Client: Which surface of the target, an HTH arsR-type domain-containing protein from Pseudomonadota, does this nanobody cover?

The target sequence is: MQADPLDTTYRALGDPSRRAMLQHLAHSRSLTVSELAAPLPIALPTVLKHLGVLERAHLVCRKKTGRTVMVTLAPAAMAEAMAWLERTEKFWTSRLDRLAETIPTARSPVLSPPTKESS

The starting binder is: QVQLVESGGGLVQAGGSLRLSCAASGYLSDDYIVGWFRQAPGKEREGVAAMMLSDGLALYADSVKGRFTISRDKGKNTVYLQMDSLKPEDTATYYCAALEDEYYDDDYIHWGQGTQVTVSS

Here is the predicted structure of the unmutated complex.
Amino acid sequence: MQADPLDTTYRALGDPSRRAMLQHLAHSRSLTVSELAAPLPIALPTVLKHLGVLERAHLVCRKKTGRTVMVTLAPAAMAEAMAWLERTEKFWTSRLDRLAETIPTARSPVLSPPTKESS
Amino acid sequence: QVQLVESGGGLVQAGGSLRLSCAASGYLSDDYIVGWFRQAPGKEREGVAAMMLSDGLALYADSVKGRFTISRDKGKNTVYLQMDSLKPEDTATYYCAALEDEYYDDDYIHWGQGTQVTVSS
Repeated sequence: MQADPLDTTYRALGDPSRRAMLQHLAHSRSLTVSELAAPLPIALPTVLKHLGVLERAHLVCRKKTGRTVMVTLAPAAMAEAMAWLERTEKFWTSRLDRLAETIPTARSPVLSPPTKESS
Repeated sequence: QVQLVESGGGLVQAGGSLRLSCAASGYLSDDYIVGWFRQAPGKEREGVAAMMLSDGLALYADSVKGRFTISRDKGKNTVYLQMDSLKPEDTATYYCAALEDEYYDDDYIHWGQGTQVTVSS
């Protein structure tokens, strides 16, 4: 039984240190493992564990070039998770807006521009 | 459950070398991460080195980079810390620790009892 890829992604994002690692990579694009570890107030073995969790979630990639291991954000890694969140939010917002705009009337014309969409 | 025993500590002159061993009593599968920590009197315990057993990826504290090397002998179920160019500030009790790389974020660290390293000037 394999975990749902979406579950794996959200599980990987559920830790503050792992989110900090991803933010650091987003700003710097590519870091050695040592550079990724340096600002974190956690033990060295825990840094390596977090890297493993992020890799298994396909959120980061490692590339060994000679003796150096570089870490980068994986291409489109969060796309499915972001798409799910966006669809869910827009579906909910859109249903509420359309319901408010499509009130049936027996004798009155339909009026009003659509309501302002929230993010 | 893994149990860890450190050995190889001792007294050494500055500039010398020691090799610490961390022998495991249970099988150390490739899912483990092994680290070395040290604690000098009056100081907080600090991480020195760590290694993913799956592929040998290692990480070192800045204070020991280029002087210390972590390695594994899978056949002997043992992880080593080779300490070269030792300095008096390396004097501490050294502990090994094993962390199973579990998918569920459940962190459980197995500690050894420690071995003393003393570096004289």

Consultant: Mainly the helical face from Leu44 to Arg56, plus nearby Val33, Ser34, Ala37 and Arg62. Numbering runs sequentially along each chain, without an antibody scheme. Every structure and binding outcome here is computed, not measured.

Client: Do Y103M and Y104E together leave the binder's affinity intact?

Consultant: Yes, predicted affinity is about the same. In CDR3, Tyr103 grazes the target's Arg11 and Tyr104 rests against it. Met103 finds no steady partner, Glu104 only brushes the target's Lys49, and binder Asp107 stops packing there. The Arg11 contacts seem dispensable. The starting design remains the current lead.

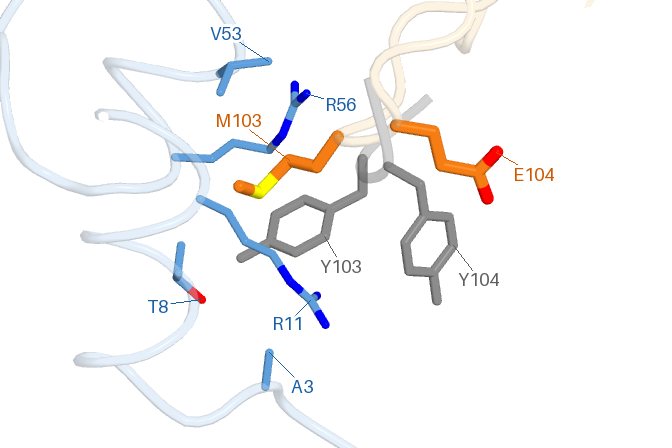
Y103M and Y104E near target Arg11, Val53 and Arg56, with old side chains gray, new ones orange and target residues blue. Each close-up shows one of several predicted models, with close polar atoms joined by dashes; the text follows the consensus of the predictions, so the two can differ.

Client: Does L59F disrupt association with the target?

Consultant: Yes, severely, in the prediction. CDR2's Leu59 nestles among the target's Val33, Ser34, Ala37, Leu44, Val47 and Leu48. The variant has no reliable pose, perhaps because the ring is too bulky for this largely hydrophobic pocket.

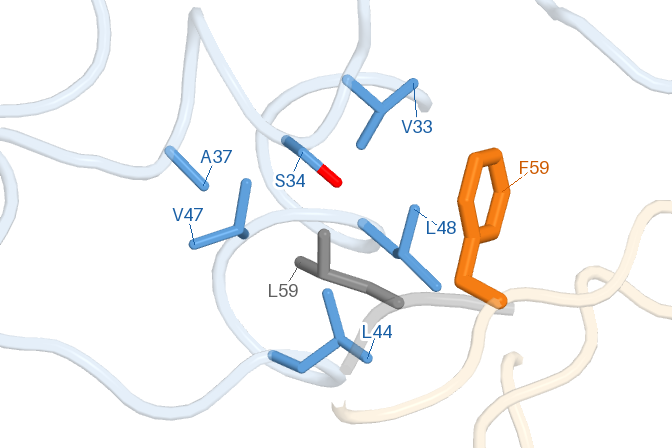
L59F among target Val33, Ala37, Leu44 and Leu48.

Client: What happens to binding in the M52R variant?

Consultant: It likely stays put. CDR2's Met52 lies against the target's Leu48 and Leu51. Arg52 instead hydrogen-bonds to Leu48's backbone and forms a salt bridge with Glu55, but approaches the similarly charged Arg62. Gains and costs may cancel, and the change is not kept.

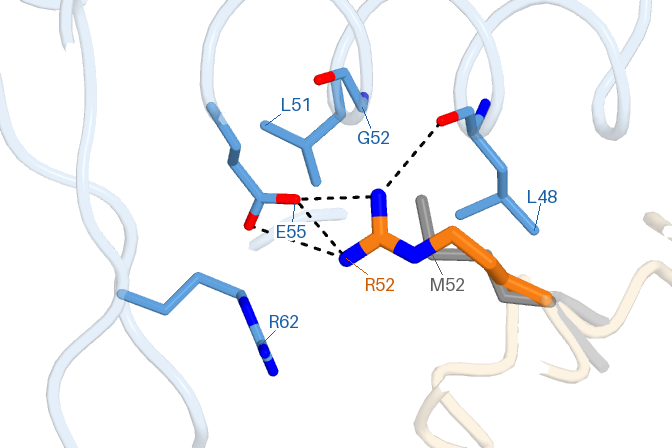
M52R near target Leu48, Glu55 and Arg62.

Client: If the current lead acquires L57F, which way would binding move?

Consultant: Far downward, most likely. CDR2's Leu57 touches the target's Val33, Leu48, Arg62 and Val69. The variant cannot be placed with confidence, so crowding by the ring is only a guess.

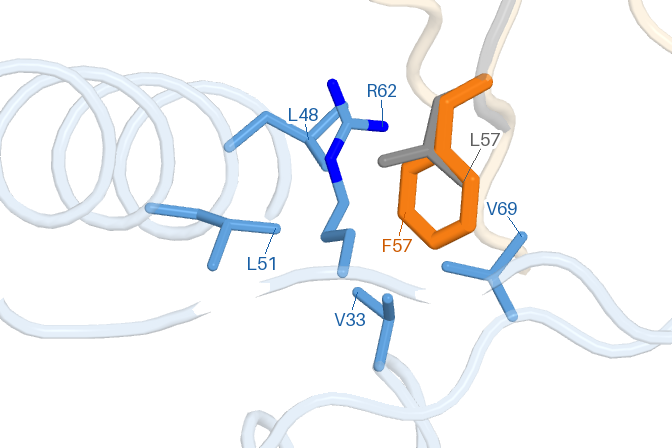
L57F overlaid on the earlier pose, near target Val33, Leu48 and Val69.

Client: Does pairing M52R with E102N leave binding intact?

Consultant: Yes, and it is predicted to improve it. Arg52 makes the same contacts as before. CDR3's Glu102 only skims the target's Lys49 and Arg56, whereas Asn102 hydrogen-bonds to Lys49 and makes a backbone hydrogen bond with Arg56. Since M52R alone is neutral, E102N probably supplies the gain, at least alongside Arg52. Both changes enter the current lead.

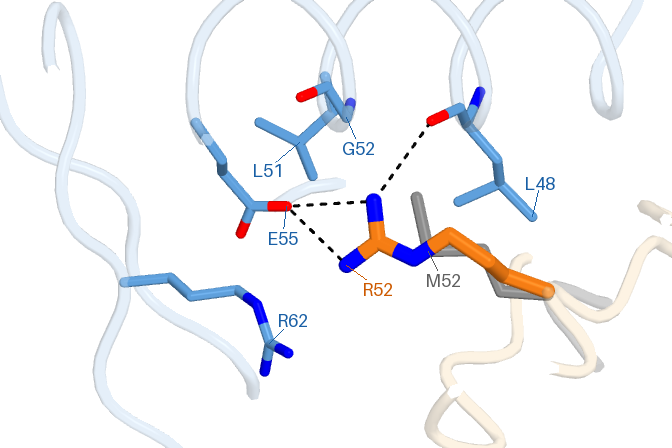
M52R beside target Leu48, Leu51, Glu55 and Arg62.

Client: After L57I and Y104L, does the binder attach better?

Consultant: No, it is expected to attach less well. Leu57 now contacts the target's Leu48 and Val69; Ile57 keeps Val69 and reaches Val33 and Arg62, but loses Leu48. Leu104 preserves the backbone hydrogen bond that Tyr104 now makes with the target's Lys49. Losing Leu48 may matter, though neither change is isolated.

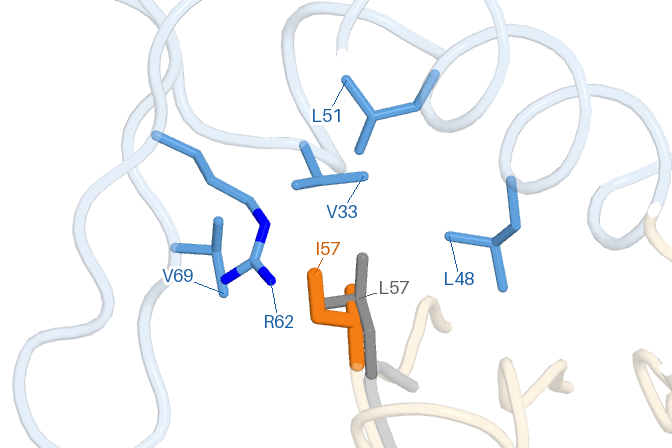
L57I near target Val33, Leu48, Arg62 and Val69.

Client: Does L99F leave affinity intact?

Consultant: No, predicted affinity drops. CDR3's Leu99 sits against the target's Pro45 and Lys49, while Phe99 retains only Pro45. Leucine's shape may better suit the hydrocarbon stem of the lysine.

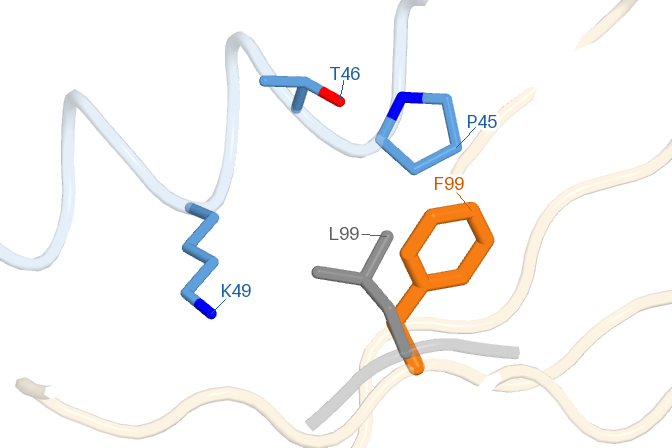
L99F beside target Pro45, Thr46 and Lys49.

Client: Does Y103D disrupt association?

Consultant: No, modelled association is promoted. Tyr103 leans on the target's Arg11, whereas Asp103 forms a salt bridge with Arg56. That charge pairing plausibly outweighs the loss of binder Arg52's hydrogen bond to Leu48. This variant becomes the current lead.

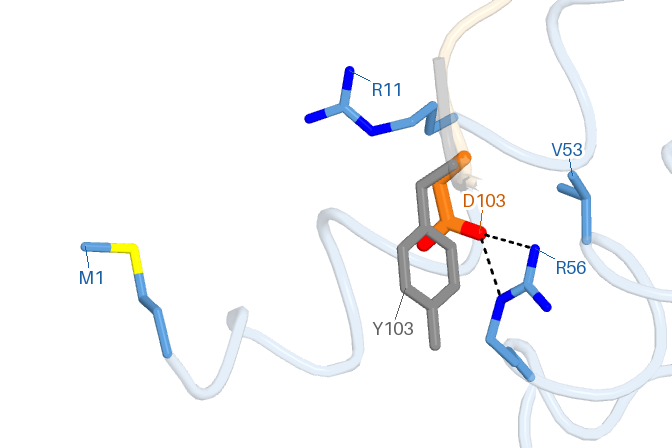
Y103D near target Arg11, Val53 and Arg56.

Client: What happens to binding with D103P?

Consultant: It likely goes down sharply, and no dependable pose emerges. Proline cannot form Asp103's salt bridge with the target's Arg56. Uncharged tyrosine and methionine are tolerated here in earlier designs, so proline's backbone rigidity may also hurt.

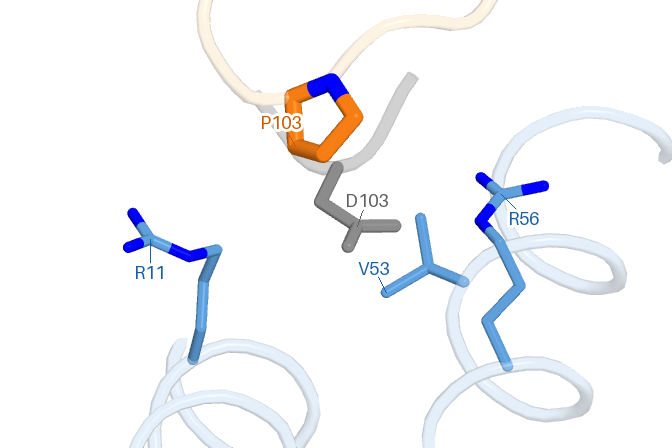
D103P overlaid on the earlier pose, near target Arg11 and Arg56.

Client: If the current lead acquires D101K and D107S, where would binding move?

Consultant: Steeply downward, most likely, with no trustworthy pose. In CDR3, Asp101 pairs with the target's Arg56, and Asp107 with Lys49. Lysine could be repelled and serine has no charge to offer, but their shares of the loss cannot be separated.

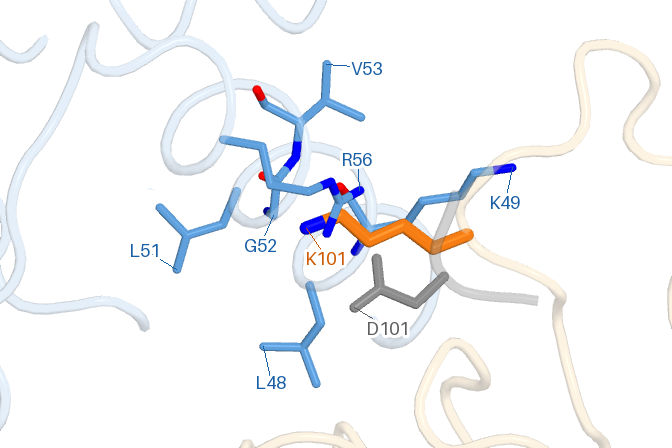
D101K overlaid on the earlier pose, near target Lys49 and Arg56.

Client: Do N102E and D103Q leave binding intact?

Consultant: No, they are predicted to impair it greatly. Glu102 gives up Asn102's hydrogen bonds and just grazes the target's Lys49, while Gln103 loses the Arg56 salt bridge. Binder Asp105 also loses a salt bridge to the target's Arg18. Adding an acid at 102 apparently cannot replace well-placed bonds.

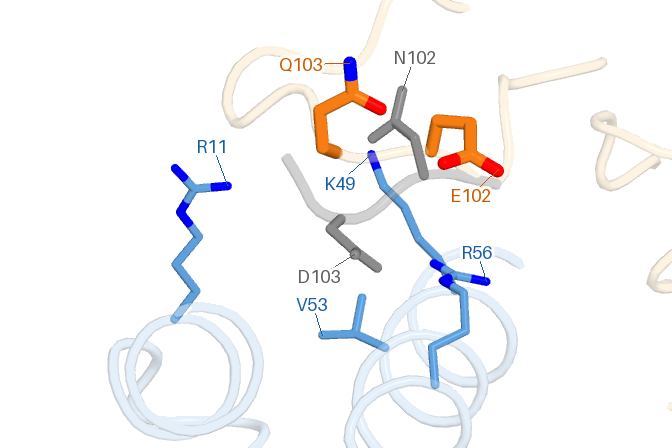
N102E and D103Q near target Lys49 and Arg56.

Client: After L59N and D105N, does the binder attach better?

Consultant: No, far less well in the prediction, and its placement is uncertain. Asn59 would put a polar group into Leu59's hydrophobic pocket. Asn105 removes the charge that pairs with the target's Arg18, though also a possible repulsion from Asp15. Either change could be responsible.

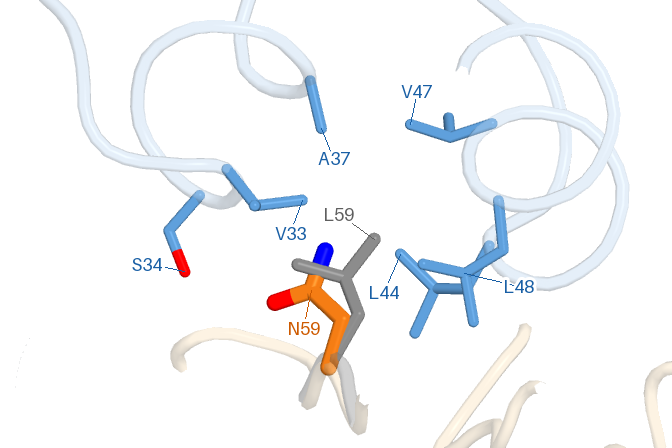
L59N overlaid on the earlier pose, among target Val33, Leu44 and Leu48.

Client: Does L59F leave affinity intact in the current lead?

Consultant: No, computed affinity drops heavily. This time there is a pose, with Phe59 touching the same target residues as Leu59, while binder Leu57 loses contact with Val33. The contacts hardly explain so large a fall; the ring may simply fit poorly.

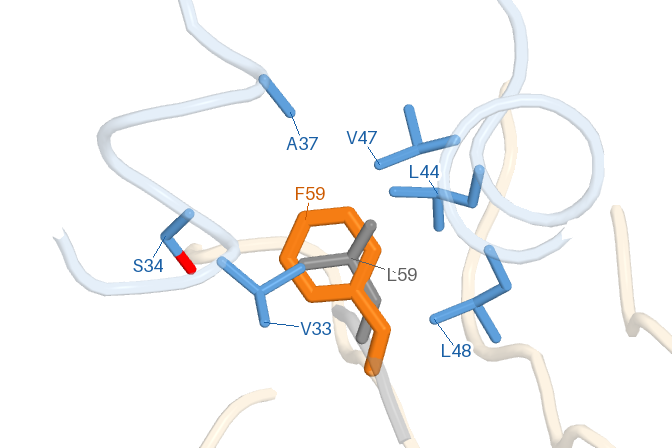
L59F among target Val33, Ser34, Val47 and Leu48.

Client: Do Y104F and D107N disrupt association?

Consultant: Yes, the prediction is severe disruption, without a credible pose. Tyr104 bonds to the target's Lys49 through the backbone, which phenylalanine could still do. Asn107 cannot replace Asp107's salt bridge to that lysine, making it the likelier cause.

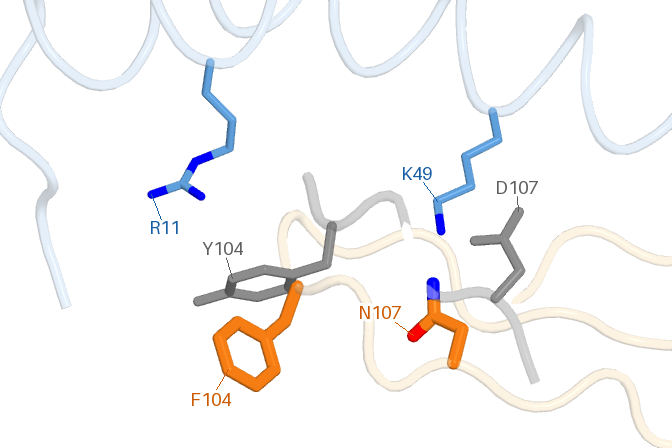
D107N and Y104F overlaid on the earlier pose, near target Arg11 and Lys49.

Client: What happens to binding with Y104F and I109F?

Consultant: It likely goes up. Phe104 keeps the backbone hydrogen bond to the target's Lys49. CDR3's Ile109 has no steady contact, but Phe109 reaches Pro45, and aromatic rings often stack well on proline. Binder Arg52 also regains its bond to Leu48. Neither change can take sole credit, and both join the current lead.

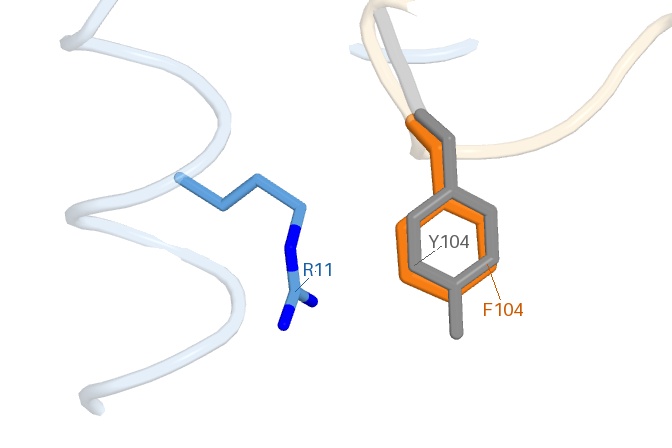
Y104F near target Arg11.

Client: If the current lead acquires L57N and L59F, which way would binding move?

Consultant: Far downward, most likely. Leu57 presses on the target's Val33 and Leu48, whereas polar Asn57 merely brushes Leu48 and Arg62. Phe59 keeps Leu59's neighbours, but since L59F alone does badly in earlier leads, the asparagine's share is unclear.

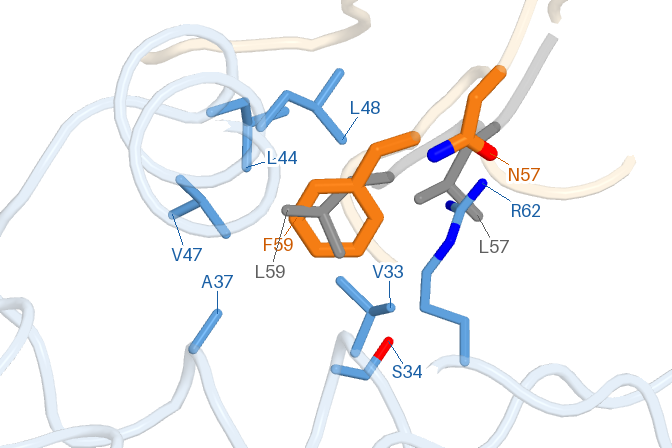
L59F and L57N near target Val33, Leu44, Leu48 and Arg62.

Client: Do L57F and D103K leave binding intact?

Consultant: No, predicted binding is badly impaired and the pose is unresolved. Phe57, already unfavorable alone, replaces the leucine against the target's Val33 and Leu48. Lys103 puts a positive charge where Asp103 pairs with Arg56. Both may contribute.

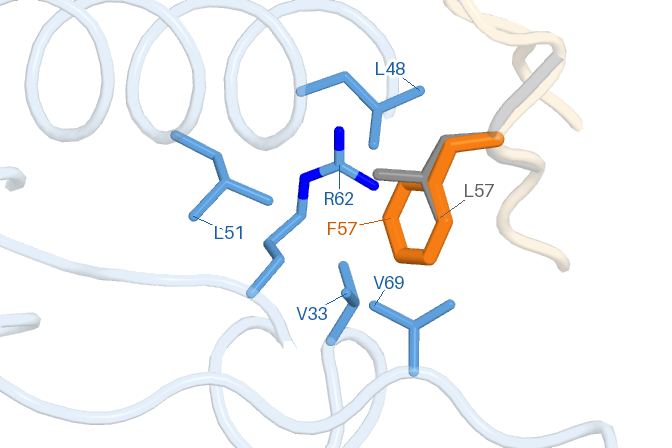
L57F overlaid on the earlier pose, near target Val33, Leu48 and Arg62.

Client: After L57D, does the binder attach better?

Consultant: No, it is expected to attach less well. Asp57 gains a salt bridge with the target's Arg62 but gives up Leu57's contacts with Val33 and Leu48, and binder Leu59 loses Ala37. The charge pair seemingly cannot repay the lost packing.

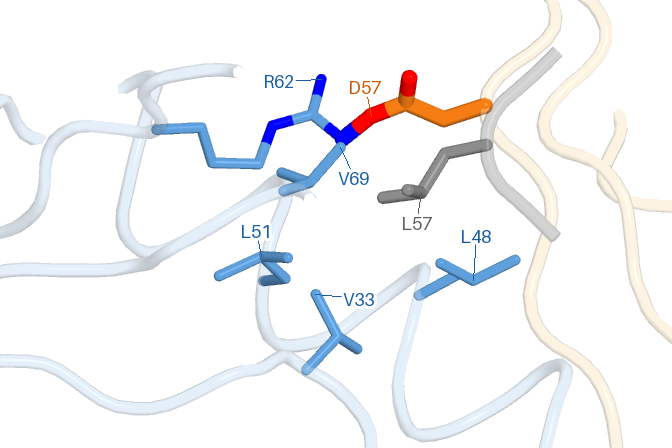
L57D near target Val33, Leu48 and Arg62.

Client: Which design comes out best overall?

Consultant: The one carrying M52R, E102N, Y103D, Y104F and I109F. It is predicted to bind far better than the starting design, with a confidently modelled interface.

Its sequence is: QVQLVESGGGLVQAGGSLRLSCAASGYLSDDYIVGWFRQAPGKEREGVAAMRLSDGLALYADSVKGRFTISRDKGKNTVYLQMDSLKPEDTATYYCAALEDNDFDDDYFHWGQGTQVTVSS

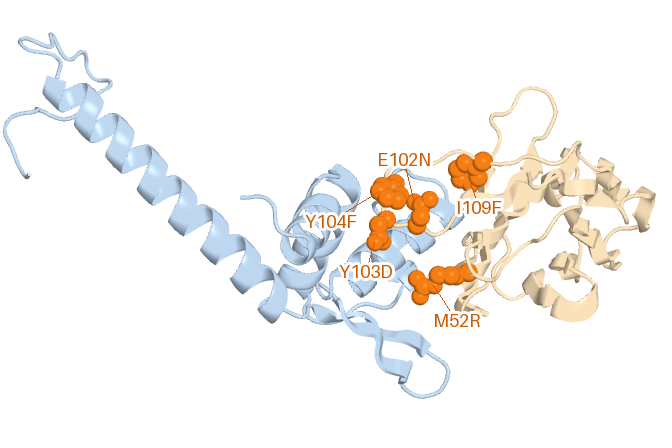
The whole final complex, with the target pale blue, the binder pale orange and side chains that differ from the start as orange spheres.

Client: So what does this target want from a binder?

Consultant: The predictions favor close-fitting hydrophobic side chains beside well-placed acids. Leucines at binder positions 57 and 59 suit the patch around the target's Val33, Leu44 and Leu48. Binder Leu99 and Phe109 cover Pro45, as do Ile33, Phe37 and Ala50, which no variant tests.

For the target's basic residues, they favor CDR3 aspartates: 101 and 103 facing Arg56, 106 and 107 facing Lys49, and 105 facing Arg18. The evidence is clearest for 103, since the others change only in pairs or not at all. Position 102 does well with a hydrogen-bonding asparagine. Position 52 accepts methionine or arginine, and 104, which bonds through its backbone, seems fairly tolerant.

The predictions argue against phenylalanine at 57, 59 or 99, polar replacements for Leu57 and Leu59, proline at 103, and neutralizing or reversing the acids that face Lys49 and Arg56.